Target, DUF1937 domain-containing protein: MSFVYLAIPYTSQLEDEAEAKAERDARMVEFWKAAAFLIDRGDHVVSPMTLEPALVAVPDMPYRWEHWKEYSIKMIGISSKLVVLQLPGWSTSRGVIGEMHAAGEAGIEIEFLTLQTVATWLSTREIEA

Starting minibinder: GPENEKDDLGLTPAERKEFDRKSLDIIREMIAAAKTASPERRAPLIAAVKLLGGNFSDERLIQIVKELLAEVQ

Co-folded model of the target and the binder:
Amino acid sequence: MSFVYLAIPYTSQLEDEAEAKAERDARMVEFWKAAAFLIDRGDHVVSPMTLEPALVAVPDMPYRWEHWKEYSIKMIGISSKLVVLQLPGWSTSRGVIGEMHAAGEAGIEIEFLTLQTVATWLSTREIEA
Amino acid sequence: GPENEKDDLGLTPAERKEFDRKSLDIIREMIAAAKTASPERRAPLIAAVKLLGGNFSDERLIQIVKELLAEVQ
Repeated sequence: MSFVYLAIPYTSQLEDEAEAKAERDARMVEFWKAAAFLIDRGDHVVSPMTLEPALVAVPDMPYRWEHWKEYSIKMIGISSKLVVLQLPGWSTSRGVIGEMHAAGEAGIEIEFLTLQTVATWLSTREIEA
Repeated sequence: GPENEKDDLGLTPAERKEFDRKSLDIIREMIAAAKTASPERRAPLIAAVKLLGGNFSDERLIQIVKELLAEVQ
């Protein structure tokens, strides 16, 4: 009955903007696949990453780090579980680590989801289609 | 001053100390979970502890993580 918060690393450390954008886009593709996996498992998924299209569609969107963190904490606070998708770079992402810190302080379970688990699930659906 | 100098994670010394404390707290919880987890759940937990512990530069914390990992490997 409670929500499951899905966390990914988003911000790219690549200096070239075109490469950074490609990395963020690739991370969003994996986010949606993982969200679909969790929905199929019966979870009620929440994440500020669902707002990513608004951030990229509106030029100069004033989405401060403080607001992003505040949204994350509020969403974690209504969740019973934090799910971390283990994309490359997750363990050095200040956002993901900050979300894990918030979950730990709130006594909320942290589950790790691997790319292999999502890929295996997706492949069984593609075969059946 | 040195107290305002930021480290490799963009944190001042005071911020780094608190960040490391919170990270160690989570690592301890993950190790506790790993002790009772199925093999399938244990492996991702152990991998996560290794990666998060890799962010520590303090030799005491590095040693603590090594000892915690030895309890579950």

All structures and binding outcomes here are computed predictions, not laboratory measurements.

## Trial 1

Problem: In the starting binder, Phe19 rests on the target's Ile97 and His101, Glu29 grazes its Gly104, and Ala48 meets its Trp90 and Phe112. Do F19V, E29W and A48T together improve predicted binding, or are they a liability?

Solution: They improve predicted binding greatly, and this variant becomes the template, the design that further changes build on. The binder shifts, setting Val19 against target Arg94 and Ile97, Trp29 across His101, Gly104 and Glu105, and Thr48 on Phe112. Binder Glu15 gains a salt bridge to target Arg94, while binder Lys22 loses one to Glu105. Tryptophan's broad ring plausibly helps cover the target helix, but no change is tested alone.

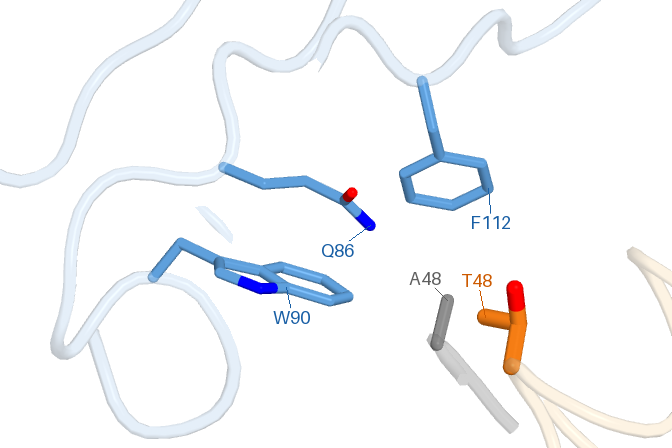
A48T near target Gln86, Trp90 and Phe112, with the old side chain gray, the new one orange and target residues blue. These views use one predicted model apiece and draw its polar contacts as dashes; the text counts only contacts that most of the models share.

## Trial 2

Problem: Binder Glu18 forms a salt bridge with target Arg94, and binder Val19 touches Arg94 and Ile97. Is the E18Y, V19Y variant predicted to outperform the template?

Solution: No, it is predicted to underperform badly. The binder moves, Tyr18 finds no stable partner, and Tyr19 hydrogen-bonds to the backbone of target Ser91 while touching Thr92 and Ile97. Accommodating that hydroxyl may displace the binder, though the two changes cannot be separated.

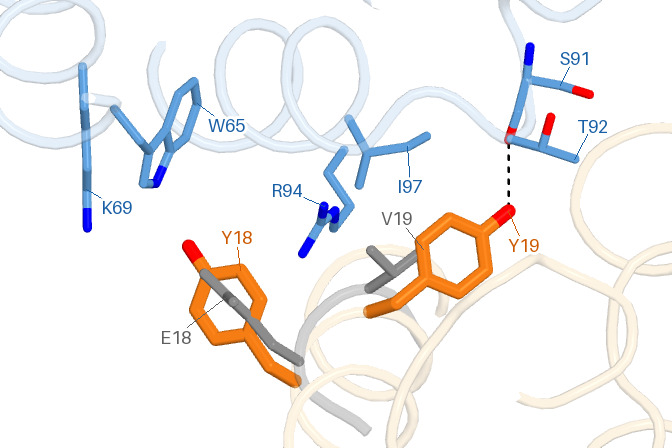
V19Y and E18Y with target Ser91, Thr92, Arg94 and Ile97.

## Trial 3

Problem: Binder Glu15 pairs with target Arg94, and binder Asp25 hydrogen-bonds to target His101. What happens to predicted affinity when E15D and D25Y are introduced?

Solution: Predicted affinity falls sharply. Asp15 keeps the salt bridge, while Tyr25 spreads over target His101, Gly104 and Glu105. Binder Trp29 loses His101 and Glu105, suggesting that the two aromatic rings compete for one patch, although the shorter Asp15 may also contribute.

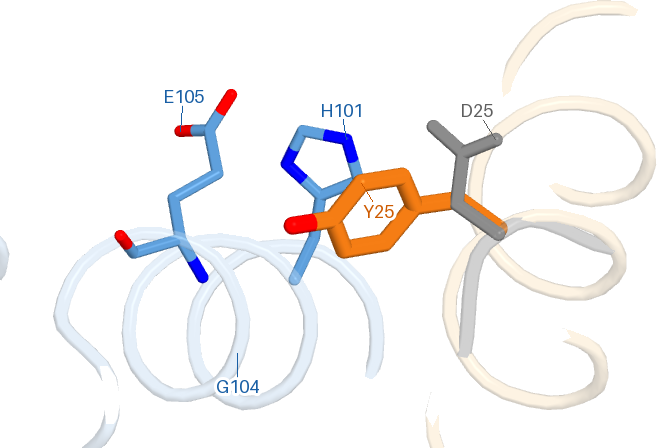
D25Y with target His101, Gly104 and Glu105.

## Trial 4

Problem: Binder Glu15 pairs with the target's Arg94, Ile26 lies against its Met100 and His101, and Leu51 against its Trp90 and Ser91. Do E15I, I26Q and L51F improve or worsen modelled binding?

Solution: They worsen modelled binding severely. The binder cannot be placed reliably, so its new contacts are unknown. Removing a salt bridge and making a hydrophobic contact polar are both possible causes.

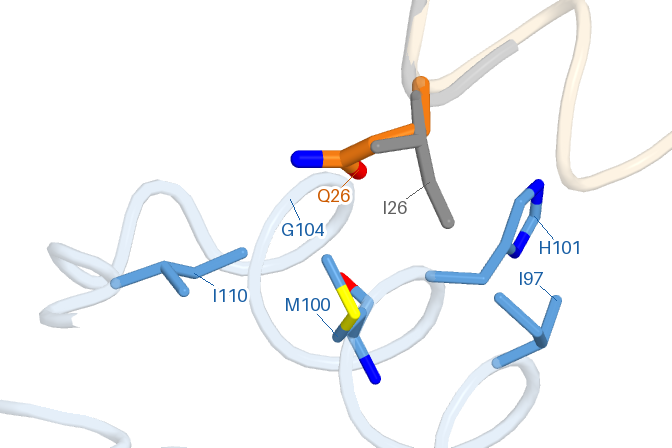
I26Q overlaid on the template's pose, near target Ile97, Met100 and His101.

## Trial 5

Problem: Binder Leu51 sits against target Trp90 and Ser91. Does L51E improve predicted binding, or is it a liability?

Solution: It improves predicted binding and joins the template. Glu51 keeps both contacts and adds a hydrogen bond to target Ser91. That bond may help, though leucine might simply fit this spot less well.

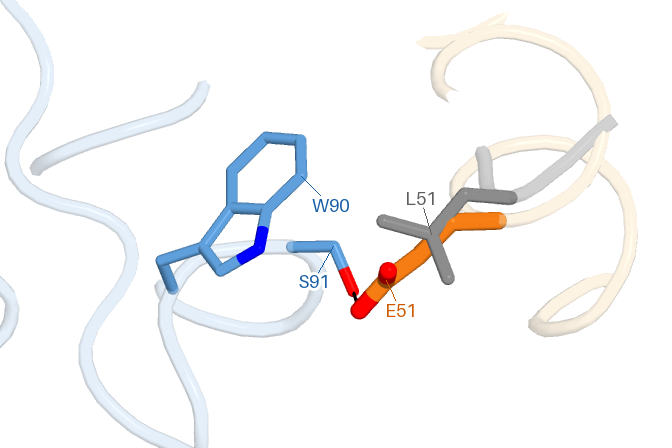
L51E with target Trp90 and Ser91.

## Trial 6

Problem: Binder Arg21 only brushes target His101. Is it correct to say that R21M outperforms the template in predicted binding?

Solution: No, predicted performance is on par, and the template keeps arginine. Met21 makes no lasting contact with the target, so this position probably contributes little.

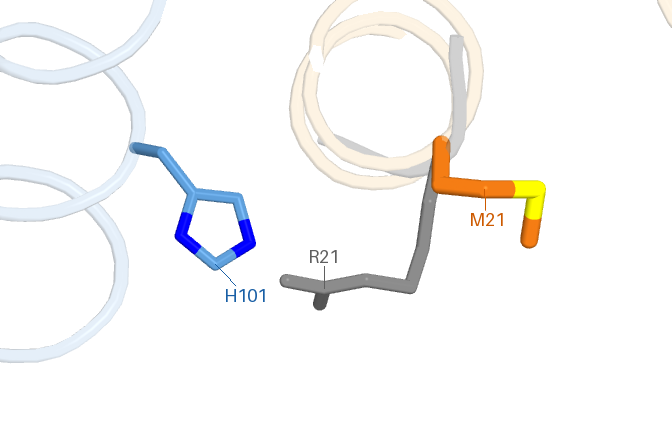
R21M with target His101.

## Trial 7

Problem: Target His101 is grazed by binder Arg21 and contacted by binder Lys22 and Ile26, the last also touching target Met100. What happens to computed affinity with R21H, K22N and I26W?

Solution: Computed affinity drops steeply. His21 and Asn22 contact the target much as their predecessors do. Trp26 hydrogen-bonds to the backbone of target Met100 and reaches Gly104 and Ile110, but leaves His101. It may be too bulky here, although the trial does not isolate it.

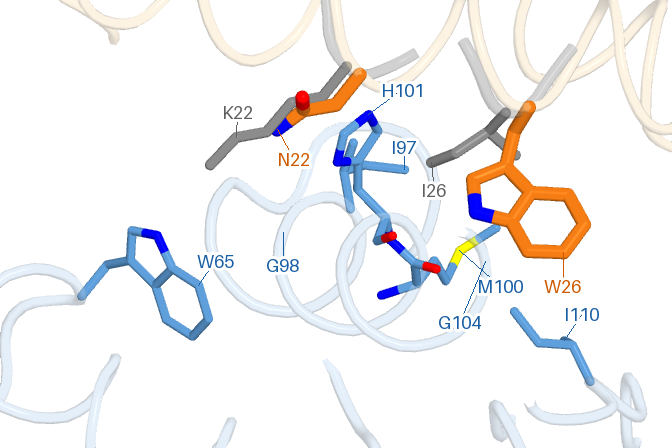
I26W and K22N with target Met100, His101, Gly104 and Ile110.

## Trial 8

Problem: Binder Asp25 leans on target His101 and hydrogen-bonds to it. Does D25T improve or worsen predicted binding?

Solution: Neither; the prediction looks neutral, and Asp25 stays. Thr25 touches His101 without the hydrogen bond, while binder Leu9 gains a backbone bond to target Gln13. The lost bond seems either dispensable or compensated.

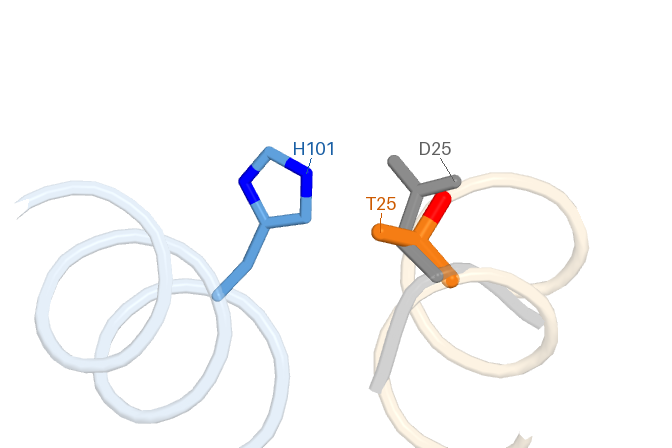
D25T with target His101.

## Trial 9

Problem: Leu9, in a binder loop, rests on target Thr92. Does L9G improve modelled binding, or is it a liability?

Solution: Neither; it is modelled as neutral and is not kept. The binder shifts, and the Gly9 backbone hydrogen-bonds to target Gln13. A more flexible loop may be trading one modest contact for another.

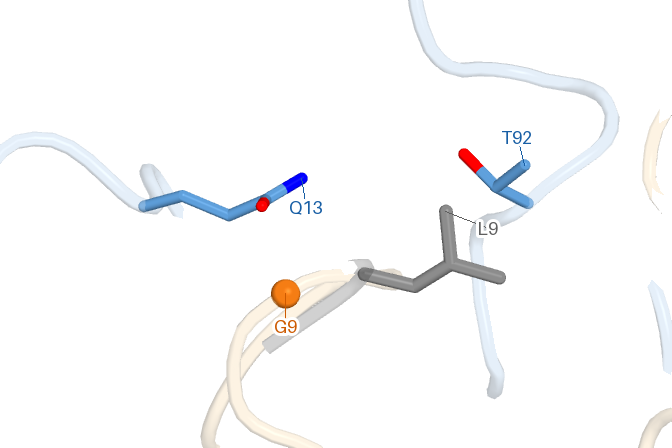
L9G with target Gln13 and Thr92.

## Trial 10

Problem: Binder Glu51 touches target Trp90 and Ser91, hydrogen-bonding to the serine. Is E51I expected to outperform the template?

Solution: No, expected binding is comparable, so Glu51 remains. Ile51 touches only Trp90, which suggests the hydrogen bond is not essential. The contacts do not explain why isoleucine matches glutamate when leucine falls short.

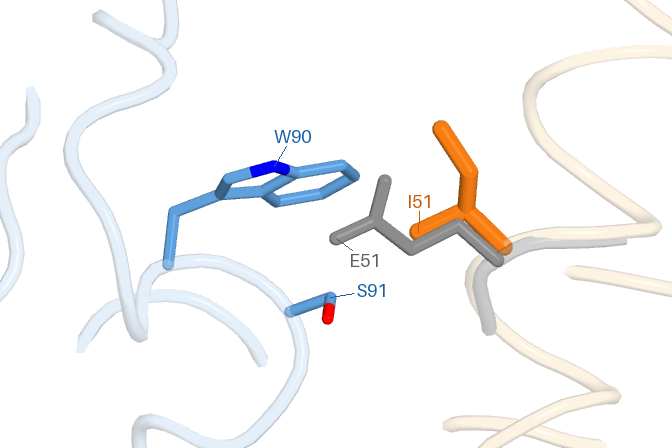
E51I with target Trp90 and Ser91.

## Trial 11

Problem: Binder Ile26 nestles against target Met100 and His101. What happens to predicted affinity when I26K is introduced?

Solution: Predicted affinity falls a long way, and no dependable bound arrangement emerges. This lone change shows that the position is sensitive. Lysine probably brings a charge into a largely nonpolar contact, where shedding its surrounding water is costly.

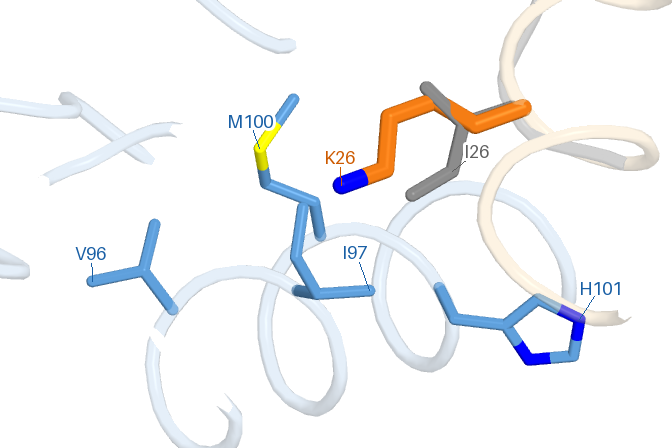
I26K overlaid on the template's pose, near target Val96, Ile97, Met100 and His101.

## Trial 12

Problem: Binder Glu18 pairs with target Arg94, and in this template binder Thr48 meets target Trp90 and Phe112. Do E18Q and T48K improve or worsen computed binding?

Solution: They make computed binding much worse, leaving the binder's placement uncertain. A long, charged lysine may fit poorly against the two aromatic rings, but the loss of Glu18's charge cannot be ruled out as a cause.

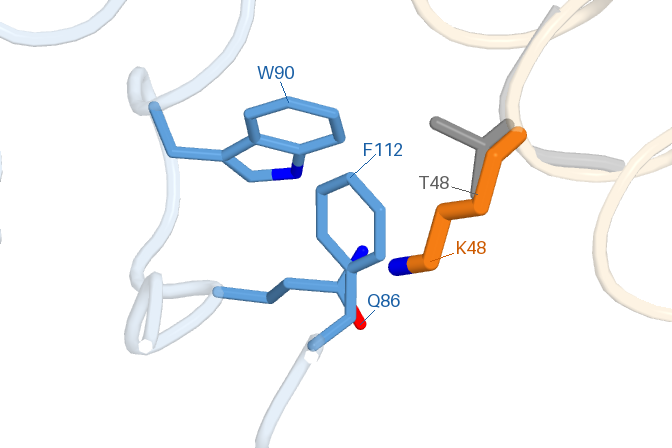
T48K overlaid on the template's pose, near target Gln86, Trp90 and Phe112.

## Trial 13

Problem: Binder Glu15 pairs with the target's Arg94, Asp25 bonds to its His101, and Ile26 contacts its Met100 and His101. Do E15L, D25S and I26L improve predicted binding, or are they a liability?

Solution: They are a large predicted liability. Leu15 touches target Arg94 without a salt bridge, Ser25 hardly reaches His101, and Leu26 lies against Ile97, Met100 and His101. Since D25T gives up its hydrogen bond harmlessly, the missing salt bridge is a reasonable suspect, though altered packing at 25 or 26 could also matter.

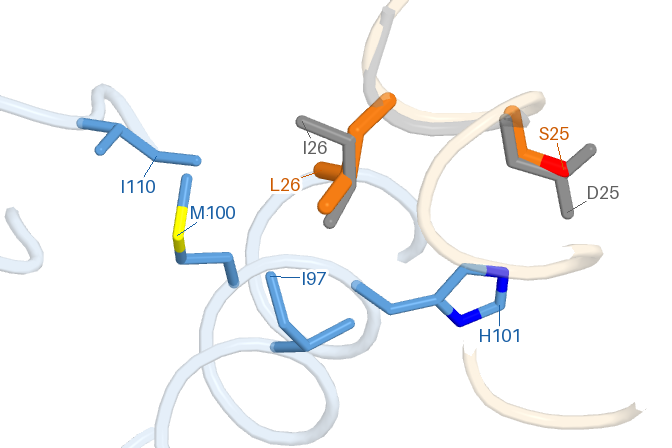
I26L and D25S with target Ile97, Met100 and His101.

## Trial 14

Problem: Binder Arg21 makes only glancing contact with target His101. Is R21N predicted to outperform the template?

Solution: No, the two are predicted to bind about equally, and the template stands. Like methionine, Asn21 has no steady partner on the target, again suggesting a peripheral position.

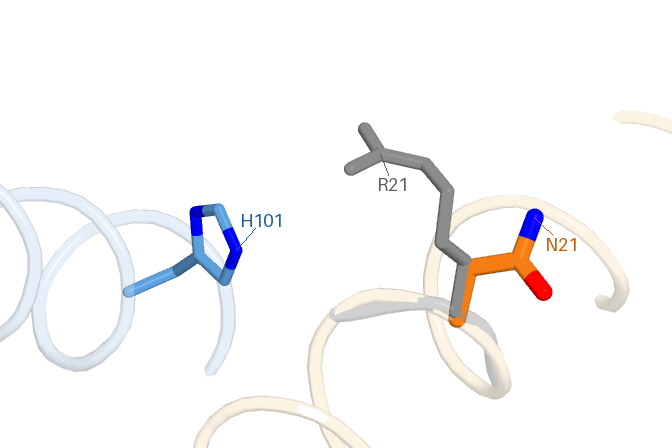
R21N with target His101.

## Trial 15

Problem: Binder Met30 lies against target Phe112. What happens to modelled affinity with M30L?

Solution: Modelled affinity holds steady, and the template is unchanged. Leu30 keeps the Phe112 contact, and binder Ile26 now also reaches target Ile97. Either hydrophobic side chain appears to suit the aromatic ring.

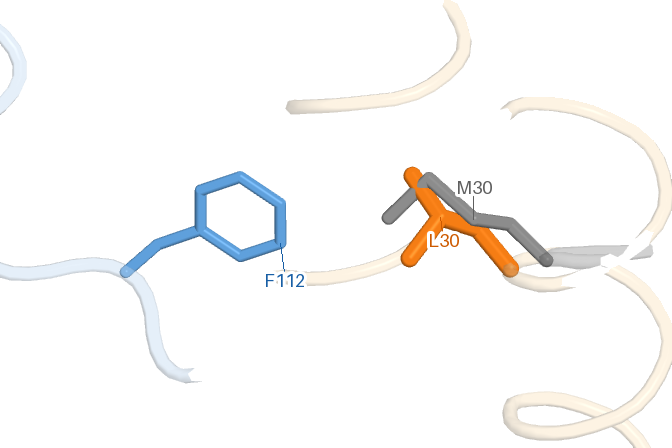
M30L with target Phe112.

## Trial 16

Problem: Binder Val19 touches target Arg94 and Ile97, and binder Met30 touches target Phe112. Do V19F and M30L together improve or worsen predicted binding?

Solution: They improve predicted binding, and both enter the template. Phe19, the starting residue, now spans target Thr92, Arg94 and Ile97, while Leu30 stays on Phe112. Binder Ile26 again reaches Ile97, and binder Glu18 loses its salt bridge to Arg94. Because M30L alone is neutral, the gain likely comes from phenylalanine, which covers more surface than valine and has no tyrosine hydroxyl to accommodate.

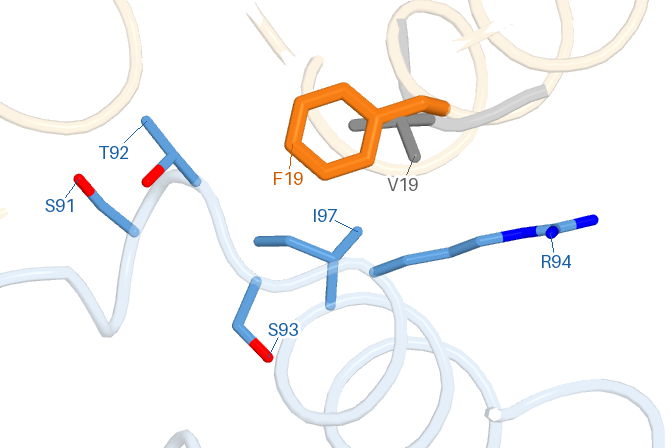
V19F with target Thr92, Arg94 and Ile97.

## What the predictions favor

The best design overall comes from trial 16 and differs from the start by E29W, M30L, A48T and L51E: GPENEKDDLGLTPAERKEFDRKSLDIIRWLIAAAKTASPERRAPLIATVKELGGNFSDERLIQIVKELLAEVQ

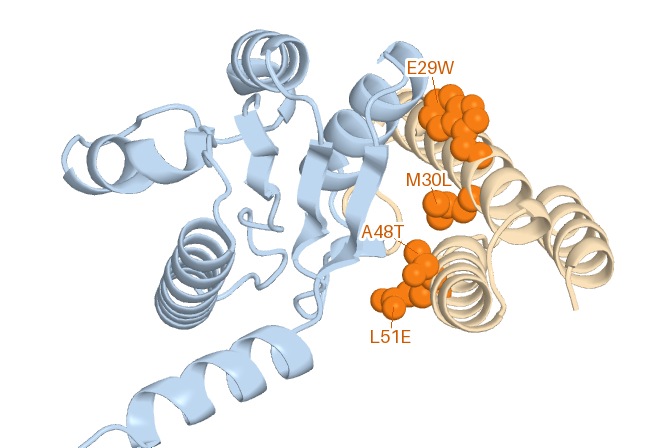
The final complex, with the target pale blue, the binder pale orange and side chains that differ from the start as orange spheres.

This design has a confidently modelled interface and is predicted to bind far better than the start.

On the binder's first helix, the predictions favor a hydrophobic row: Phe19 over target Thr92, Arg94 and Ile97; Ile26 against target Ile97, Met100 and His101; Trp29 across target His101, Gly104 and Glu105; and leucine or methionine at 30 on target Phe112. Binder Glu15 complements target Arg94, while binder Lys22 and aspartate or threonine at 25 meet target His101.

On the second helix, they favor compact Thr48 against target Trp90 and Phe112, and glutamate or isoleucine at 51 beside Trp90. Binder Leu52 and Asn55, never varied, add packing and hydrogen bonds around target Ser91. Support for binder Glu15, Trp29 and Thr48 comes only from combined changes, while positions 9 and 21 tolerate the replacements tried.

The clearest thing to avoid in the binder is lysine at 26, and every other variant that replaces this isoleucine also fares poorly. Less certainly, the predictions disfavor replacing Glu15, placing tyrosines at 18 and 19, crowding Trp29 with tyrosine at 25, and putting lysine at 48.